The starting design was a 66-residue minibinder directed at the ubiquitin 3 binding protein But2 C-terminal domain-containing protein from Ajellomycetaceae.

Target sequence: MHFLQATAFLLAALSLQSVSAIPARNPDRTPAECPNTRSSCKPGESGVLRVPEMRTISHGKLSPKIGHNIILGKVGERNYDQQMTFHLPQGAKKCSIMWDQGEKREFIVKSSGLVKIFPTEAGAGSIGTADFTNWPQVEGDHSHLVTTVDCEEKMSFNLSLVNDGSVKMRQDATNGWYIEYSY

Starting design: MTIKIGDYTVTIEGDKVRVFDKDGKLLLEADLEDDVAILDSAENSGLSAVVYTDGDAELFVWPDPN

Predicted structure:
């Protein structure tokens, strides 16, 4: 028998008890944050960019199709990486690469969730790590800093697992990768 | 090849992998890259899949965010 079918891992639709309520959000954000389209923000002002463009990297090839969710896997020869891309407003200076987990989340890790983040230049060393491994079971909202870098108007990073495992996470306004930027 | 997962149908035909809903509507499509296709789309972010040529498949149904 050459064919094996894995049972799909299906997350049942969550019954949201307070769907009319505004979801809890990262408390570090303010309504007065400088919008990403303004170039006139003063030094020291900040903003947040969420839900970067995600593209699969498989066998060294970058997919031309833009996805949405965090989907990383490393299981023997079955390996799939991602590239994330942020489009920053002109003039932003400092960029903190972050990831969030909200109390209401879709977030699965199998085995290891240790992720290295790389610049896209060939041969570049890692600029930081994000360890998702034990966070799915931790309740509540949590923000995680990876590293701080100088901003560029278009920033892309390659993401790969260090060890065998997988990370799957729905990205939205309170979950997934984001950048906090300041002028 | 055709794989039924709950109400979804996954097909592998040549280099193409597709996911359909119960009514036959195409939801996701991707090319196989060697032995795997990653099906993830900004247009249908509530559904993702990892599908291999041997029919090993994981389907992720993400709840409606609204």
């Amino acid at each position: 028998m050459h064919f094996l079918q894995a049972t799909a891992f299906l997350l049942a639709a969550l019954s949201l008890q307070s769907v009319s309520a505004i979801p809890a959000r990262n408390p570090d954000r303010t309504p007065a944050e400088c919008p990403n389209t303004r170039s006139s923000c003063k030094p020291g002002e900040s903003g947040v960019l969420r839900v970067p463009e995600m593209r699969t990297i498989s066998h060294g090839k970058l997919s031309p199709k833009i996805g949405h969710n965090i989907i990383l896997g490393k299981v023997g020869e079955r390996n799939y990486d991602q590239q994330m891309t942020f489009h920053l407003p002109q003039g932003a200076k400092k960029c903190s690469i972050m990831w969030d987990q909200g109390e209401k989340r879709e977030f699965i890790v199998k085995s290891s969730g240790l992720v290295k983040i790389f610049p896209t230049e060939a041969g570049a060393g890692s600029i930081g790590t994000a360890d998702f491994t034990n966070w799915p079971q931790v309740e509540g909202d949590h923000s995680h800093l990876v590293t701080t870098v100088d901003c560029e108007e278009k920033m892309s990073f390659n993401l790969s697992l260090v060890n065998d495992g997988s990370v799957k996470m729905r990205q939205d306004a309170t979950n997934g990768w984001y950048i906090e930027y300041s002028y | 090849m055709t794989i039924k997962i709950g109400d979804y149908t996954v097909t592998i035909e040549g280099d193409k992998v597709r996911v359909f809903d119960k009514d036959g509507k195409l939801l996701l499509e991707a090319d196989l890259e060697d032995d795997v296709a990653i099906l993830d789309s900004a247009e249908n972010s509530g559904l993702s899949a990892v599908v291999y040529t041997d029919g090993d498949a994981e389907l992720f149904v993400w709840p409606d965010p609204n």

Binder I38 and V50 lay on a patch formed by target T56, I71 and Y80, while binder D40, S45 and S48 hydrogen-bonded to the target loop around N69. Acidic binder residues paired with target K61, R78, K110 and K168, and binder W62 rested against target N69, E106 and K168 through R170. All structures and binding effects described here were computed and, however plausible, remain unmeasured predictions. Each trial was compared with the reference, the best design up to that point.

## Trial 1: W62F

W62F left predicted binding essentially unchanged. The smaller ring kept the tryptophan's packing partners except target M169, but the pose shifted, losing a backbone hydrogen bond to target R170 and the salt bridge from binder E58 to target K168. Phenylalanine apparently sufficed, though the reference retained W62.

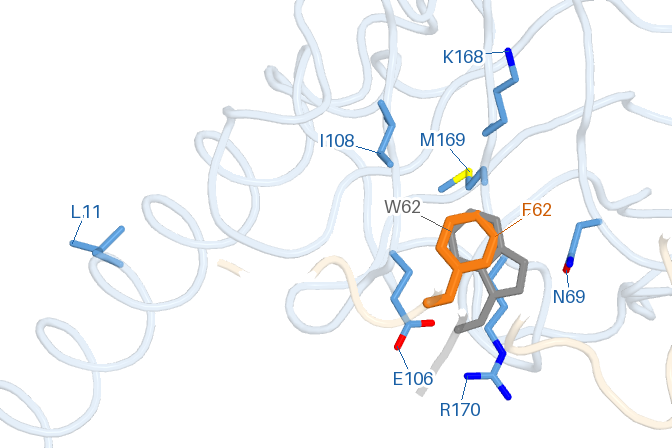
W62F near target N69, E106, K168 and R170, with the old side chain gray, the new one orange and target residues blue. Each close-up shows one of several predicted models, with close polar atoms joined by dashes; the text goes by what most predictions agree on, which may be fewer bonds.

## Trial 2: S41D

S41D was predicted to bind far worse. Serine had only grazed the target loop from K65 to H68, and the variant could not be placed reliably. A larger, charged group may have fitted poorly beside that loop's backbone.

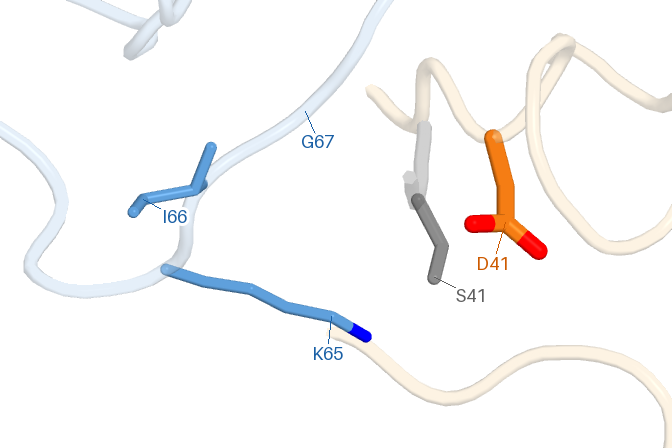
S41D, overlaid on the reference pose beside target K65, I66 and G67.

## Trial 3: Y52W

Y52W outperformed the reference in silico and replaced it. Tyrosine had lain against target R78, whereas the broader indole also reached target Y80, plausibly extending the aromatic packing. As the pose adjusted, binder A42 met target H68, and binder E33 drew away from target S58 and K61.

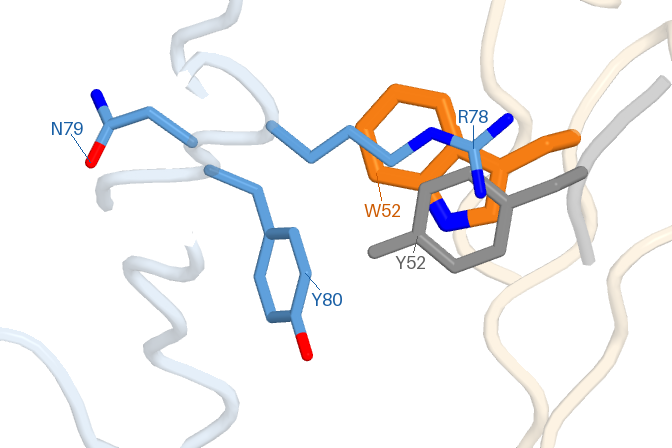
Y52W beside target R78, N79 and Y80.

## Trial 4: E33Y

E33Y was expected to enhance affinity and was carried forward. Where glutamate had made only glancing contact, tyrosine settled against target S58, K61 and S63, suggesting that a ring covered this loop better. Binder A42 traded target H68 for packing and a backbone hydrogen bond with target I66, and binder S45 gained a backbone hydrogen bond to target R170.

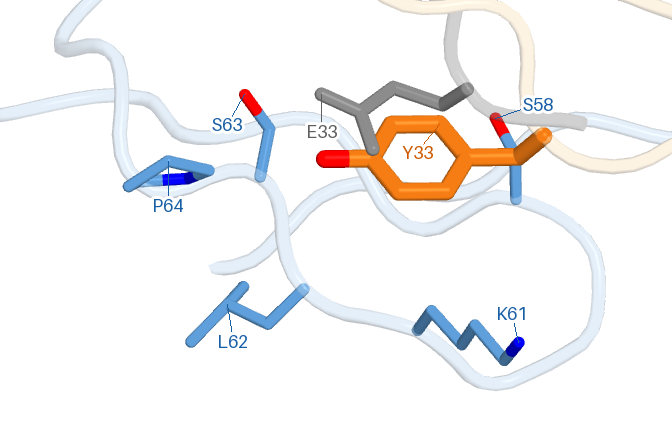
E33Y beside target S58, K61 and S63.

## Trial 5: D56G

D56G gave a far poorer predicted binder. The salt bridge to target R78 disappeared and the pose shifted, separating binder D34 from target H59. Besides removing the charge, flexible glycine may have destabilized the binder strand.

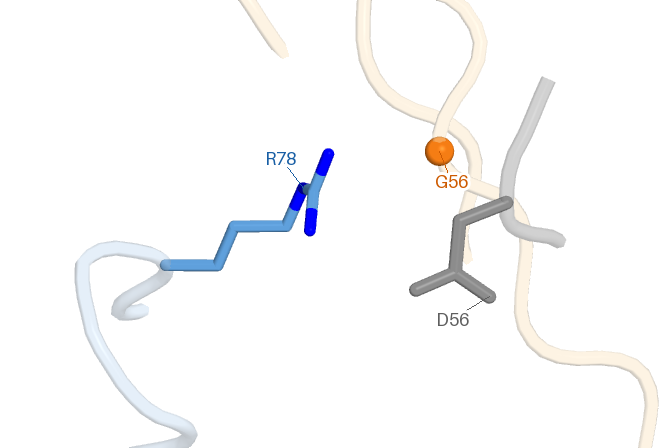
D56G beside target R78.

## Trial 6: I38V+P63Y

I38V+P63Y was predicted to bind better and became the reference. Valine preserved isoleucine's contacts with target T56, I71 and Y80. Tyrosine kept proline's contact with target E106 and added target L11. That extra hydrophobic contact was a plausible contributor, but neither mutation was tested alone.

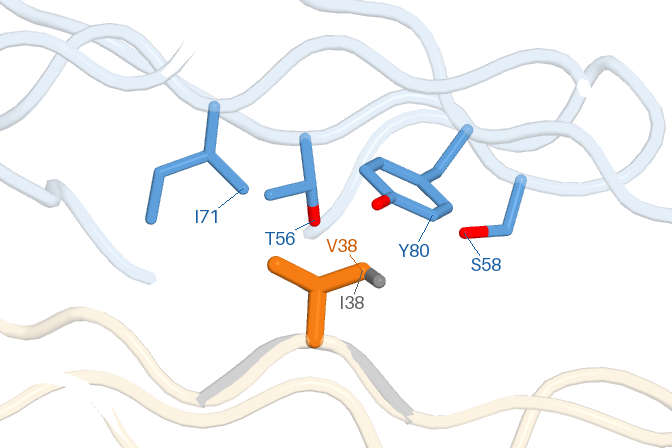
I38V near target T56, I71 and Y80, with the previous binder overlaid on the new pose.

## Trial 7: I5R+V36A

I5R+V36A underperformed severely in silico. Binder I5 had contacted target A6, and binder V36 had skimmed target S58 and H59; the variant had no dependable placement. Charging one hydrophobic strand position and shrinking another could have disturbed either fold or interface, and their effects could not be separated.

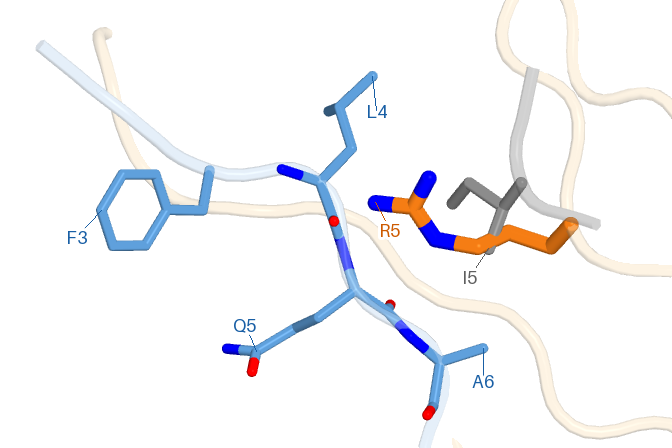
I5R, overlaid on the reference pose near target F3 through A6.

## Trial 8: W52Y+Y63P

W52Y+Y63P was expected to reduce affinity. Restoring these starting residues removed the contact of binder position 52 with target Y80 and that of position 63 with target L11. This agreed with the earlier gains from larger aromatics, without showing how much each contributed.

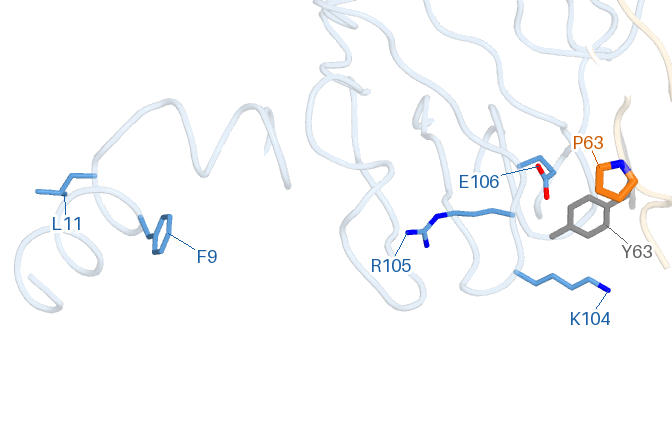
Y63P near target F9, L11 and E106.

## Trial 9: D40G

With D40G, the design was predicted to bind far worse. Aspartate had touched target G67 and I71 and hydrogen-bonded to the backbone of target H68 and N69, as well as the N69 side chain. Glycine could supply none of those side-chain bonds, which probably explained why no convincing complex emerged.

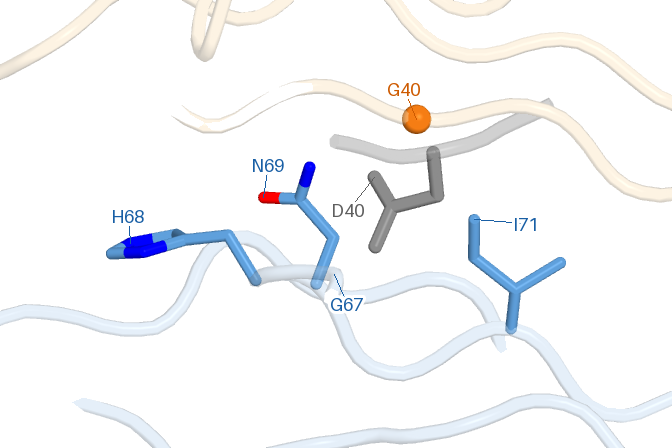
D40G, overlaid on the reference pose beside target G67, H68, N69 and I71.

## Trial 10: A57E

A57E was a much poorer predicted binder. Alanine had shared a backbone hydrogen bond with target Q5, pairing a binder strand with the target's N-terminal strand. The variant's placement was uncertain, perhaps because a long, charged side chain was ill suited to the neighborhood of target L4.

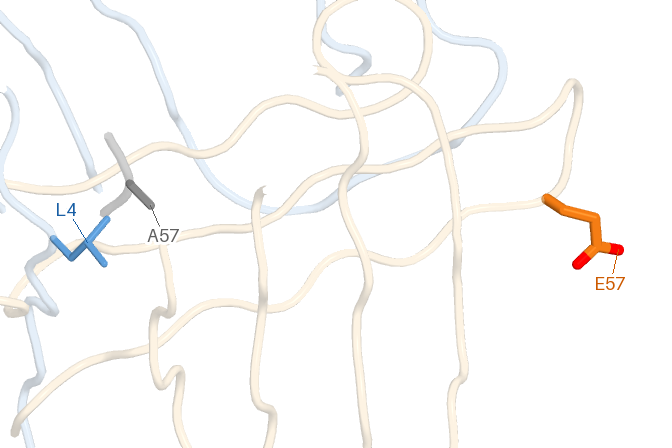
A57E, overlaid on the reference pose beside target L4.

## Trial 11: V50L+W52E

V50L+W52E was expected to reduce affinity sharply. Both original residues had leaned on target Y80, with binder W52 also covering target R78, and the variant yielded no trustworthy pose. Although glutamate could in principle pair with arginine, loss of the ring, crowding by leucine or both may have outweighed that attraction.

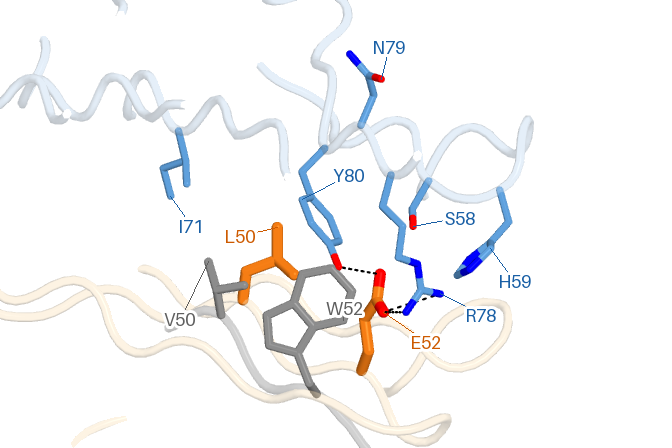
V50L+W52E near target I71, R78 and Y80.

## Trial 12: L59I+V61I

L59I+V61I underperformed in silico. The original residues had contacted target A6 and A8 and formed backbone hydrogen bonds with target T7 and F9. These interactions vanished in a shifted pose, along with the salt bridge from binder E58 to target K110. The strand pairing thus seemed sensitive even to a conservative pair of mutations.

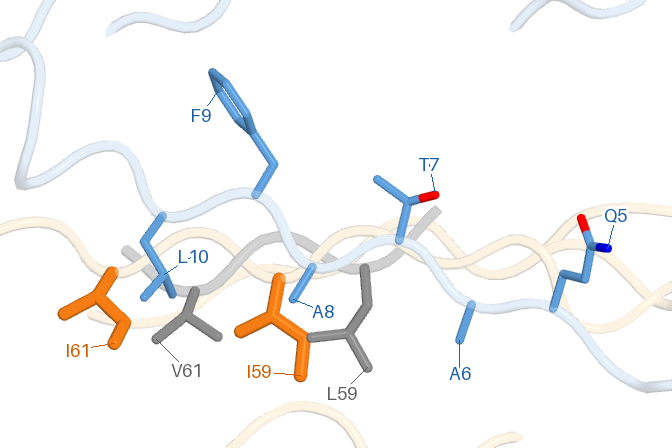
L59I+V61I along target Q5 through L10.

## Trial 13: Y33E+V38F

Y33E+V38F was predicted to bind much worse, and its position on the target was unresolved. Glutamate removed the ring that had covered target S58, K61 and S63, reversing an earlier gain. Phenylalanine may also have overfilled the site at target T56, I71 and Y80, which had accommodated valine and isoleucine.

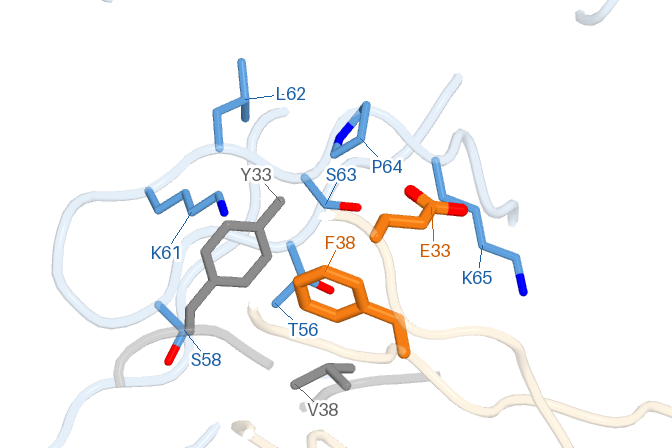
Y33E+V38F near target T56, S58, K61 and S63.

## Trial 14: S41L

S41L produced a far poorer predicted binder. Serine had brushed target K65 through G67, but leucine found no stable partner. The pose moved, and neighboring binder A42 lost its packing and backbone hydrogen bond with target I66. Together with S41D, this suggested that the binder loop needed a small residue here.

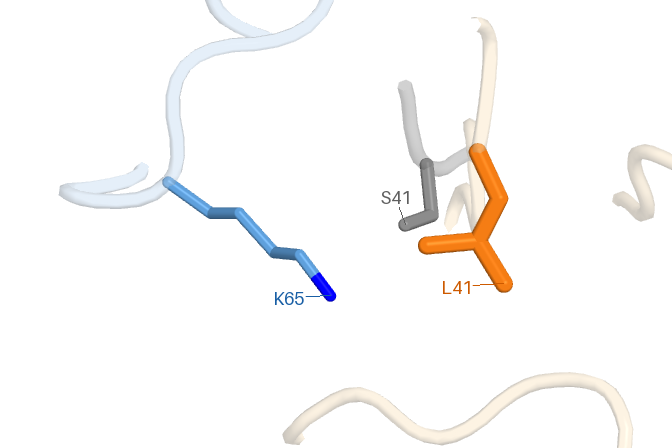
S41L near target K65, with the reference binder overlaid on the new pose.

## Trial 15: L59R

L59R underperformed by a wide margin in silico. Leucine had rested on target A6 while its backbone bonded to target T7; with arginine, no reliable arrangement was found. A charge was probably hard to accommodate along this largely nonpolar strand.

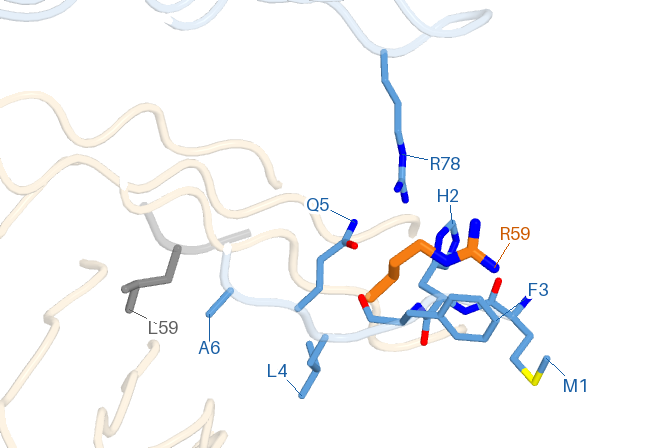
L59R, overlaid on the reference pose near target L4, Q5, A6 and R78.

## Trial 16: D34Y

D34Y was expected to reduce affinity greatly. Tyrosine kept aspartate's contact with target H59 and added target K61, so the contacts did not explain the outcome. Loss of negative charge near that lysine was one possible cause.

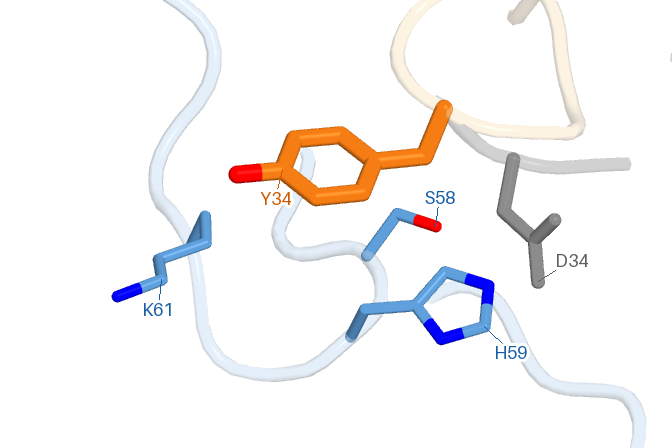
D34Y beside target S58, H59 and K61.

## Trial 17: S45A

S45A was predicted to bind worse. Alanine retained the contact with target H68 and the backbone hydrogen bond to target N69, but lost hydrogen bonding to target R170. A new contact between binder P65 and target R105 apparently did not compensate for the missing hydroxyl.

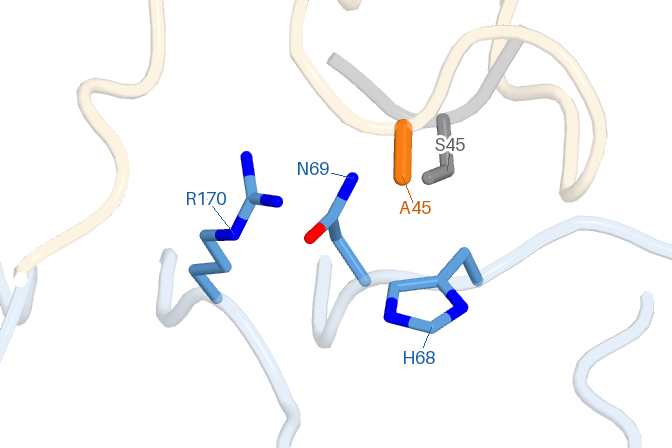
S45A beside target H68, N69 and R170.

## Final design and target preferences

The best design was the reference established in trial 6, carrying E33Y+I38V+Y52W+P63Y. It was predicted to bind far better than the starting design, and its interface was modelled with confidence.

Final sequence: MTIKIGDYTVTIEGDKVRVFDKDGKLLLEADLYDDVAVLDSAENSGLSAVVWTDGDAELFVWYDPN

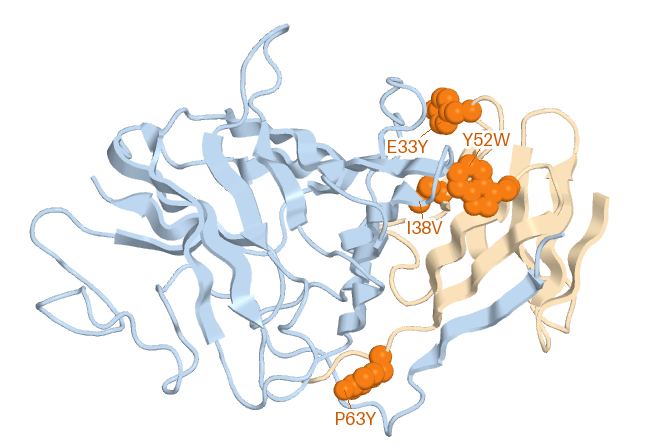
The final complex, with the target pale blue, the binder pale orange and side chains that differ from the start as orange spheres.

The predictions favored aromatics at several binder positions: Y33 against the target loop around K61, W52 across target R78 and Y80, and, less certainly, Y63 beside target L11. Binder position 62 accepted tryptophan or phenylalanine. Compact hydrophobic residues at binder positions 38 and 50 suited the patch around target Y80, although larger ones were tried only alongside other mutations. Nonpolar binder A57, L59 and V61 supported pairing with the target's N-terminal strand.

Among polar binder residues, the predictions favored D40 for the target H68–N69 backbone, S45 for target R170, D56 for target R78 and D34 beside target H59. They argued against stripping away these polar groups, enlarging binder S41, or placing charges at binder positions 57 and 59.